User: The target is an L,D-TPase catalytic domain-containing protein from Ligilactobacillus.

Target sequence: MVSLNKLRSYATQIANPTHKTAANKNNNHQKQDTHTTTSNSVVDWRGPSENKPYPDVNKYPNMWVKVSTTDRRVYLMDGKKVLYTMLCSPGAKGQETPKGTFEIQPERGDNFFNQGSGEGANYWVSFKDHGIYLFHSVPVDKDGNYNEQEAKELGKSSNSHGCVRLSVSDAKWFYKNIKTGTKVVIE

Starting minibinder: QFITREEAEKEVEKRDKRWEEIEEKVKEEFIKLGAGDEDLDEYKEIIEEAQIIFYTNNSLKSV

Predicted starting complex, target first:
Amino acid sequence: MVSLNKLRSYATQIANPTHKTAANKNNNHQKQDTHTTTSNSVVDWRGPSENKPYPDVNKYPNMWVKVSTTDRRVYLMDGKKVLYTMLCSPGAKGQETPKGTFEIQPERGDNFFNQGSGEGANYWVSFKDHGIYLFHSVPVDKDGNYNEQEAKELGKSSNSHGCVRLSVSDAKWFYKNIKTGTKVVIE
Amino acid sequence: QFITREEAEKEVEKRDKRWEEIEEKVKEEFIKLGAGDEDLDEYKEIIEEAQIIFYTNNSLKSV
């Protein structure tokens, strides 16, 4: 048996070479994640999708996630029972959210910004291709402000670049509570 | 630039190839240390940790 401490340091270093422009860390101090109320004609893209508590994941160790791209909903499932329903916006035509069975991957984070699209998001959780296809909040701009024009379409349009957009509250809860390895089925 | 499914698939191929090269280098170092079967669990942890770092920093993260 040998010590692998030097191997761990080596592996970490070569996995993150210095050529990468470190984006300045934007700490998650975005002020836009609460106090929206909605009328029946307006989507509450900041708040929770239902007027009941989120399920306690410790009560449902076999909870799984169903995404319906036609309904534009995420269902938190226990067996065949729907525990909670979230509004979502999946990928647009030509940029469809991948369908199939996946598992929540280990990669997640408070926020990101994609230079190519000029958009980012908060509370991201990977489900495919290790950080490419995600659940996350409605999008933000380079300054971390929510794109309200796109956010208002939550649950009404499939307007993402392939990821599953959620309300701010739902994304935050998903990020904090849905475990790596949780089954995800996207239809 | 917007990412399409085709662009995402090409990006996956490019990153996965780079990750395969990194993983092989780590494996070579593991072997050079004279490590045995009793070290395999820790080696797998090291690979998983490095993989998370690599993909977190090298993904387009679709929006």
């Amino acid at each position: 048996m040998v010590s692998l401490n030097k191997l761990r340091s080596y592996a970490t270093q070569i996995a993150n070479p210095t050529h990468k422009t470190a984006a300045n860390k934007n700490n998650n101090h975005q002020k836009q994640d609460t106090h929206t109320t909605t009328s029946n004609s307006v989507v509450d893209w900041r708040g929770p999708s239902e007027n009941k508590p989120y399920p306690d994941v410790n009560k449902y160790p076999n909870m799984w996630v169903k995404v319906s791209t036609t309904d534009r909903r995420v269902y938190l499932m226990d067996g065949k029972k729907v525990l909670y329903t979230m509004l979502c916006s999946p990928g647009a035509k030509g940029q469809e959210t991948p369908k199939g069975t996946f598992e929540i991957q280990p990669e997640r984070g408070d926020n990101f910004f994609n230079q190519g699209s000029g958009e980012g998001a908060n509370y991201w959780v990977s489900f495919k291709d290790h950080g490419i296809y995600l659940f996350h909040s409605v999008p933000v701009d380079k300054d971390g402000n929510y794109n309200e024009q796109e956010a208002k379409e939550l649950g009404k349009s499939s307007n993402s670049h392939g990821c599953v957009r959620l309300s701010v509250s739902d994304a935050k809860w998903f990020y904090k509570n849905i475990k790596t390895g949780t089954k995800v089925v996207i239809e | 630039q917007f990412i399409t499914r085709e662009e995402a698939e090409k990006e996956v191929e490019k990153r996965d190839k780079r990750w395969e090269e990194i993983e092989e280098k780590v494996k070579e170092e593991f072997i050079k240390l004279g490590a045995g079967d009793e070290d395999l669990d820790e080696y797998k942890e090291i690979i998983e940790e490095a993989q998370i770092i690599f993909y977190t920093n090298n993904s387009l993260k679709s929006v």

Model: All structures and binding outcomes here are computed, and none has been tested by experiment.

User: Does the binder edit A50L weaken or strengthen association with the target?

Model: It is predicted to weaken it. A50, in the binder's second helix, rests against target A11, and with leucine there is no reliable bound pose. The helices probably sit too close for a larger side chain. The starting sequence remains the working design.

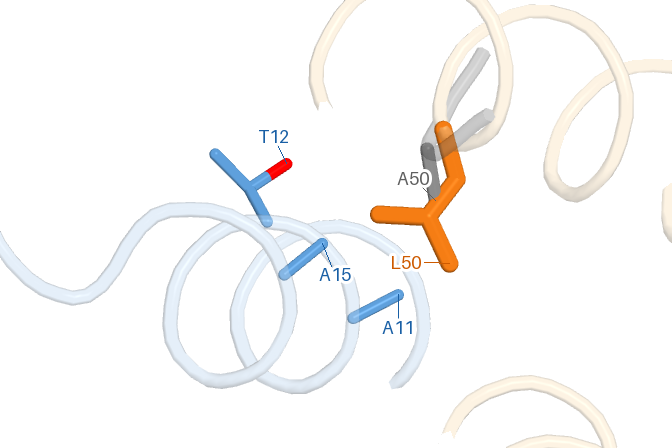
A50L beside target A11, T12 and A15, with the old side chain gray, the new one orange and target residues blue. In every panel, a dashed line is a polar contact in that particular model; the discussion ignores those that don't recur across predictions.

User: Is L33Y an upgrade over the working design?

Model: No, it's a predicted downgrade. L33, in the first helix, only brushes target V2, S3, L4 and L7, and the tyrosine mutant cannot be placed with confidence. A bulky ring may fit poorly here, though such light contacts leave the cause unclear.

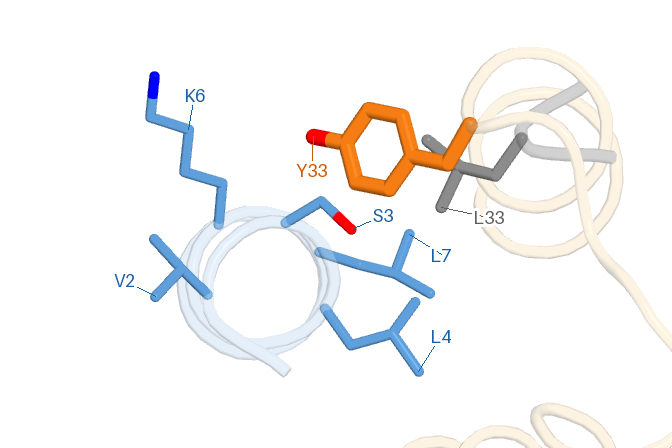
L33Y with target V2, S3, L4, K6 and L7.

User: How does D39I alter the interaction?

Model: The modelled interaction is diminished. D39, in the second helix, grazes target M1, V2 and L4. Isoleucine might seem suited to those hydrophobic neighbors, but it yields no dependable pose. Aspartate may help stabilize the beginning of its helix, as it often does.

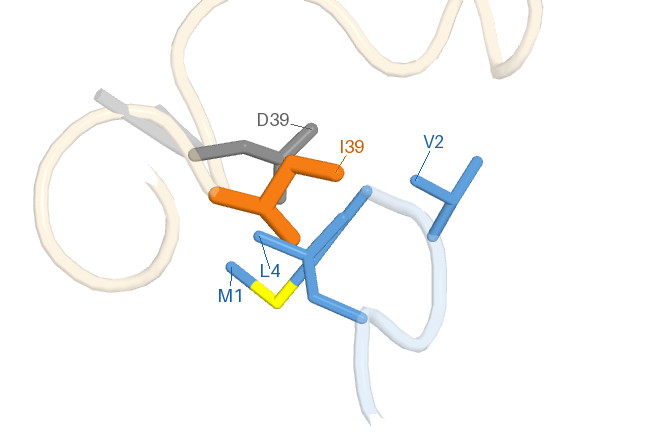
D39I, laid onto the earlier design's pose, with target M1, V2 and L4.

User: Is A50F/N57Q/V63Y harmful or helpful?

Model: Harmful, the predictions suggest. In the working design, A50 meets target A11, N57 lightly touches target N16 and K20, and the terminal V63 lies against target F112 and E119. The mutant has no convincing pose. Crowding at position 50 would echo A50L, but the edits cannot be separated.

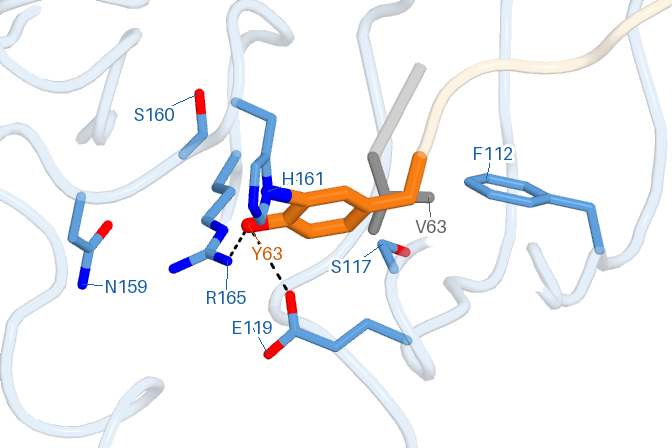
V63Y with target F112, S117, E119, H161 and R165.

User: Rate V63H as positive, negative or null for affinity.

Model: Null, by prediction. Besides its packing, V63 makes backbone hydrogen bonds to target H136 and R165, whereas histidine holds no steady contact. The pose shifts, and binder Q1, V12 and T56 lose their contacts with target G116, D129 and W124. These losses don't explain the even result, and valine stays.

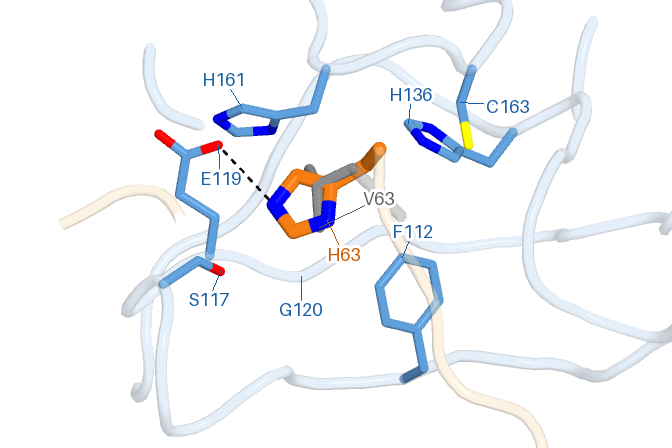
V63H with target F112, E119, G120 and H136.

User: Does S62D strengthen or weaken the association?

Model: Neither, as modelled. S62, in the binder's tail, hydrogen-bonds to the backbone of target I132 and, through its own backbone, to target H136. Aspartate makes no lasting contact, and the bond from binder S59 to target H130 also goes. A short, charged side chain seems to offer this site nothing, though it is unclear why the losses cost so little.

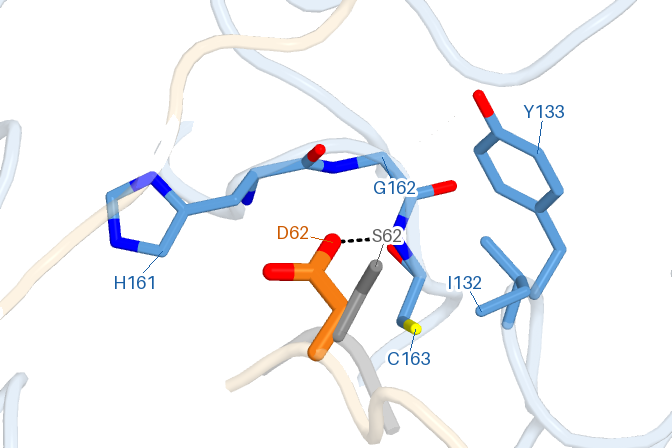
S62D with target I132, Y133, H161 and C163.

User: Would E45P be an upgrade?

Model: No, it's a sideways move in the predictions. E45, in the second helix, only skims target R8, and proline has no stable contact. Binder E42 loses its salt bridge to R8, while binder V26 gains packing on target I14, and binder E29 and L33 on target L7. These changes may offset each other, although proline usually strains a helix.

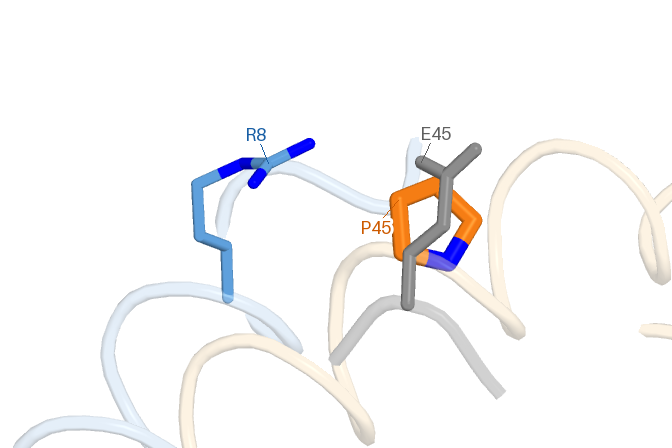
E45P with target R8.

User: What does R15F/E29V/K61H do to the interaction?

Model: It leaves the computed interaction about the same. In the first helix, R15 hydrogen-bonds to the backbone of target D129 and H130, which phenylalanine's side chain cannot do. V29 keeps glutamate's contact with target Y10 and adds L7. In the tail, H61 preserves lysine's packing on target F112, W124 and L134 and adds a hydrogen bond to target G131. Gains may balance losses, and none of these edits is kept.

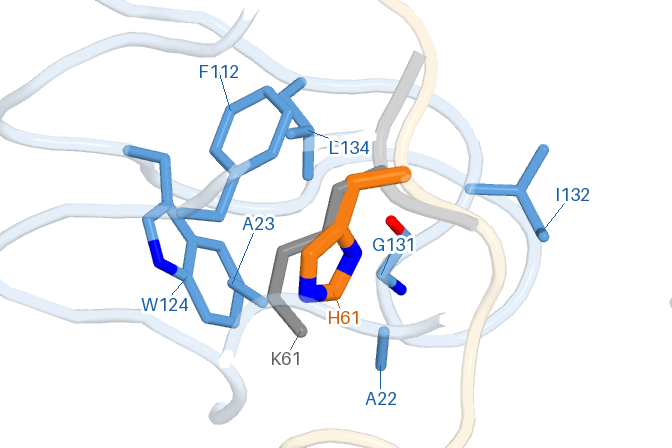
K61H with target F112, W124, G131 and L134.

User: Is G34Q/E42P/K61Q helpful or harmful?

Model: Harmful, going by the prediction. G34 is a loop residue grazing target V2, E42 lies against target L4 and pairs with R8, and K61 rests on the hydrophobic patch around target W124. The mutant finds no trustworthy pose. Losing a flexible glycine, putting proline in a helix or shortening the lysine could each contribute.

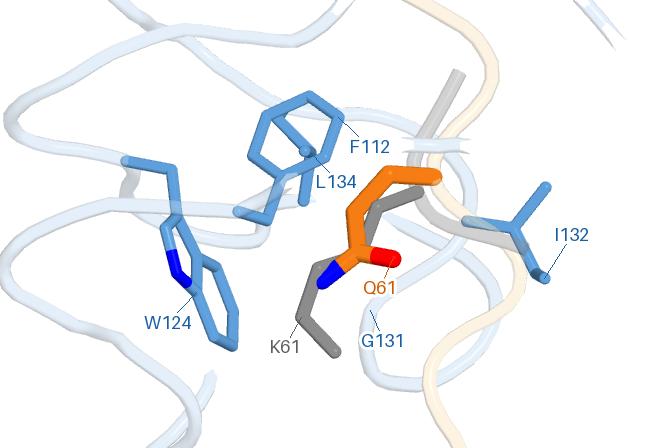
K61Q with target F112, W124, G131 and L134.

User: Is I52Y positive, negative or null for affinity?

Model: Most likely null, as computed. I52, in the second helix, leans on target P106, but tyrosine finds no steady partner. The pose moves, and binder Q1, V12 and T56 lose contacts, as with V63H. The larger ring brings no apparent benefit, so isoleucine stays.

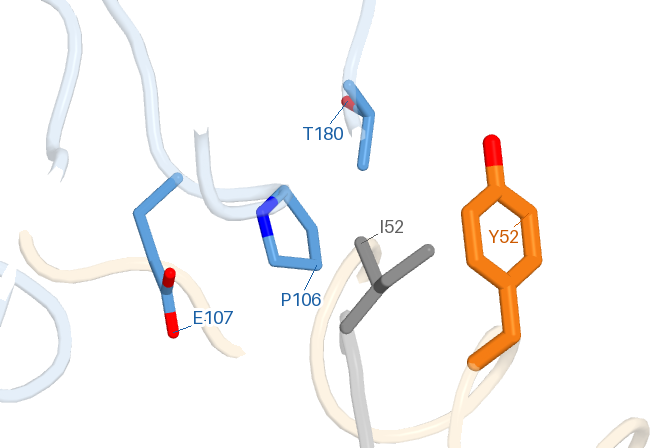
I52Y with target P106, E107 and T180.

User: Does S62Q weaken or strengthen the association?

Model: It is predicted to strengthen it greatly. Glutamine gives up serine's side-chain hydrogen bond to target I132 but keeps the backbone bonds to I132 and H136, and now packs against target I132 and Y133. Binder V63 loses its own bond to H136. A longer, neutral side chain plausibly fills space that serine and aspartate leave empty. This mutant becomes the working design.

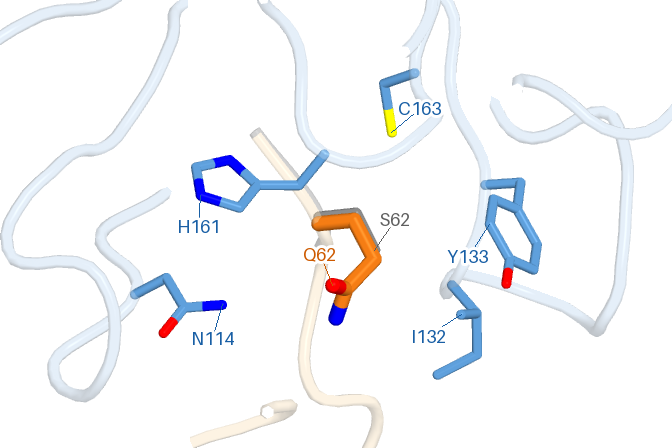
S62Q with target N114, I132, Y133 and H161.

User: Is F2Y/A8K/V12A an upgrade on that?

Model: No, the predicted move is sideways. In the new working design, F2, in the opening loop, rests on target I132, while Y2 lies against target Q95 and H161. In the first helix, A8 has no steady contact, but K8 hydrogen-bonds to Q95 and the backbone of H161. Position 12 only brushes I132 with either side chain. The new bonds bring no net gain in this combination, and it is set aside.

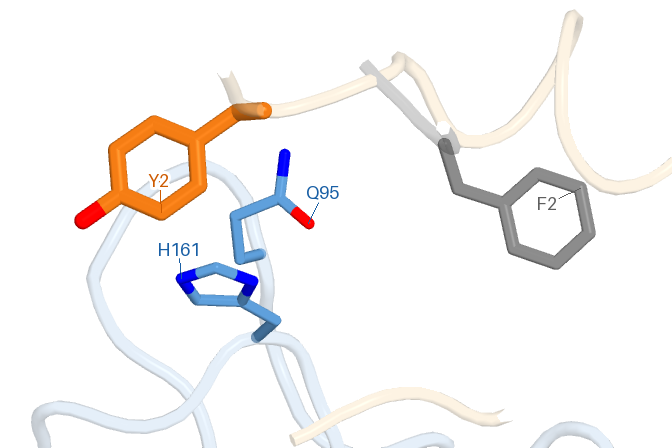
F2Y with target Q95 and H161, the old binder laid onto the new pose.

User: How does Q1N/F30V/E38P change the interaction?

Model: The interaction is expected to diminish. Binder residue 1 moves from target G116 to S117. F30, in the first helix, covers target L4 and L7, while the smaller valine reaches only L7. E38, in the second helix, packs against target M1 and hydrogen-bonds to its backbone, and proline does neither. The salt bridge from binder E42 to target R8 also disappears. Despite some new packing nearby, the hold on the target's N-terminal segment probably loosens, with no single edit clearly responsible.

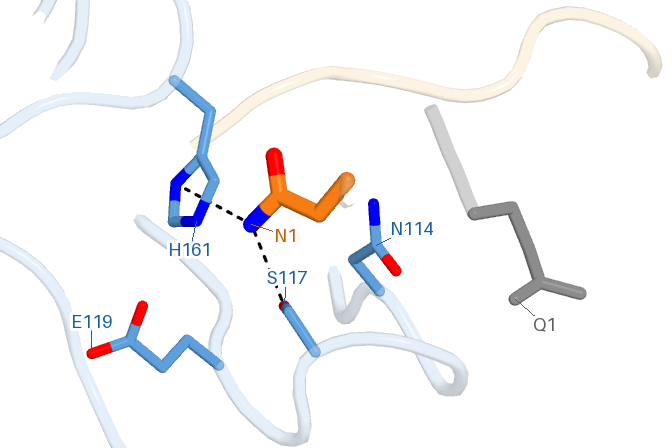
Q1N with target N114, S117, E119 and H161, the old binder laid onto the new pose.

User: Is F2Y alone harmful or helpful?

Model: Neither, according to the prediction. Phenylalanine's contact with target I132 gives way to a glancing touch on target Q95. That contact therefore looks dispensable, and the added hydroxyl offers no evident advantage.

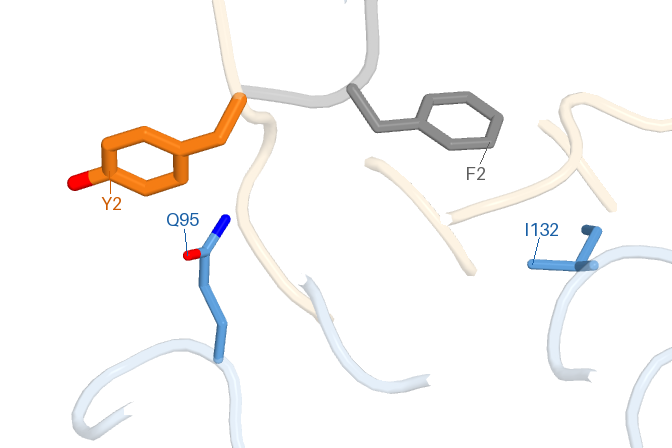
F2Y with target Q95 and I132.

User: How would you rate R18K/E23R/Q62N for affinity?

Model: Negative, in the predictions. Positions 18 and 23, in the first helix, have no steady target contact before or after. N62 keeps the backbone bond to target I132 and touches target H161, but loses glutamine's packing on I132 and Y133. The bond to target H136 passes to binder V63. Asparagine may simply be too short, consistent with serine and aspartate, though the other edits could matter too.

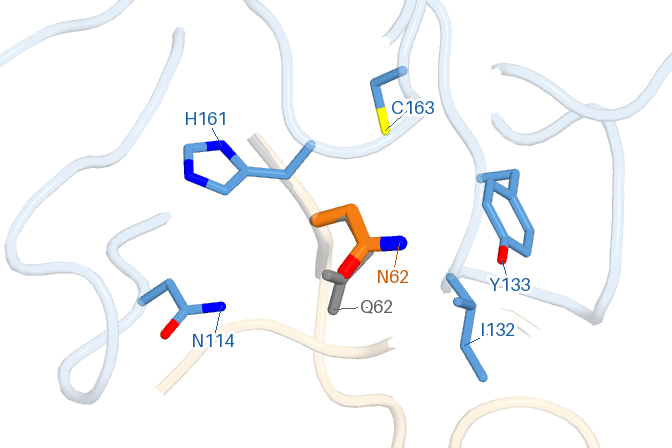
Q62N with target N114, I132, Y133 and H161.

User: Does I52V strengthen or weaken the association?

Model: It is predicted to do neither. Valine sits against target P106 just as isoleucine does, so the extra carbon seems unimportant. Together with I52Y, this suggests a tolerant position. The working design keeps I52.

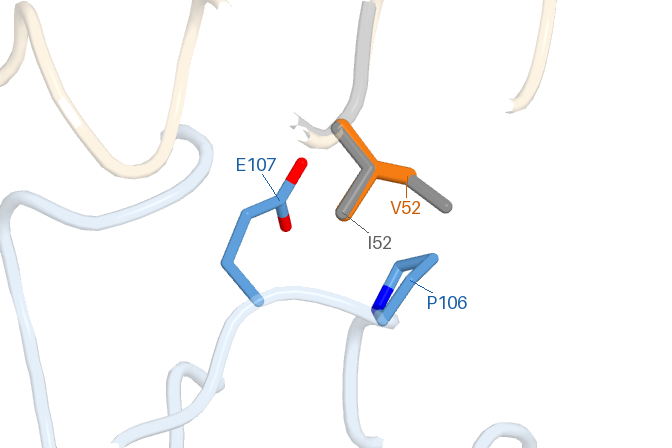
I52V with target P106 and E107.

User: Is F2L/R5P/A8K an upgrade over the working design?

Model: Yes, it's a predicted upgrade, and all three edits are kept. L2 packs against target H161, whereas F2 meets I132. Position 5 goes from grazing target Y133 to grazing G94, and it lies at the start of the first helix, where proline is often comfortable. K8 reaches where alanine cannot, lying along Y133 and hydrogen-bonding to target Q95 and the H161 backbone. Binder I3 also gains a backbone bond to Q95. Since A8K forms the same hydrogen bonds in the neutral F2Y/A8K/V12A mutant, the credit belongs to the combination.

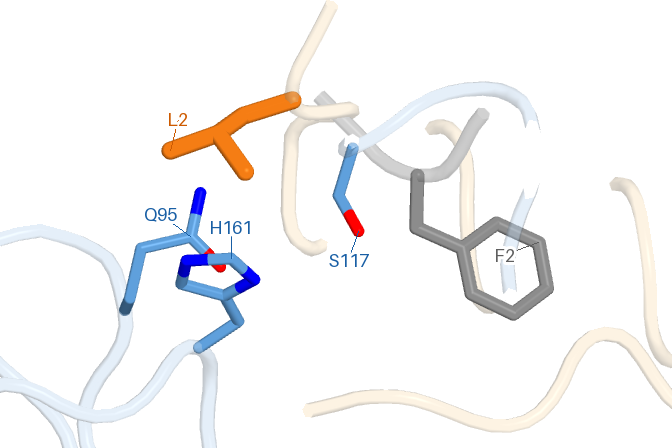
F2L with target Q95, S117 and H161, the old binder laid onto the new pose.

User: Which design is best overall?

Model: The one carrying F2L/R5P/A8K/S62Q, which has a confidently modelled interface and is predicted to bind far better than the start.

Final sequence: QLITPEEKEKEVEKRDKRWEEIEEKVKEEFIKLGAGDEDLDEYKEIIEEAQIIFYTNNSLKQV

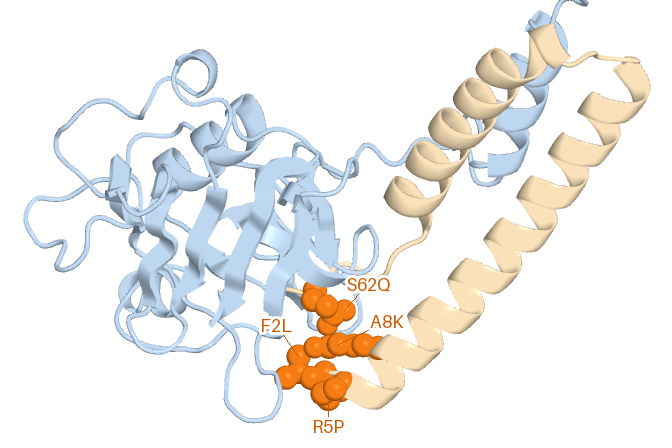
The whole final complex, with the target pale blue, the binder pale orange and side chains that differ from the start as orange spheres.

User: What does this target want from a binder?

Model: The predictions most clearly favor glutamine at binder position 62, long and neutral enough to pack on target I132 while its backbone bonds to I132 and H136. Shorter residues appear less suitable there. Beside it, binder K61 and V63 cover the patch around target F112, though histidine seems tolerated at either position. Binder L2, P5 and K8 are favored as a set, near target G94, Q95, Y133 and H161.

The target's N-terminal helix is met by hydrophobic binder residues V26, F30, I46 and I53, with a small A50 facing target A11 and acidic E42 and E49 pairing with target R8. Most of these are supported by modelled contacts alone. The predictions argue against bulk at binder position 50, tyrosine at 33 and isoleucine at 39, and more tentatively against combinations that shrink F30 or put proline at 38 or 42.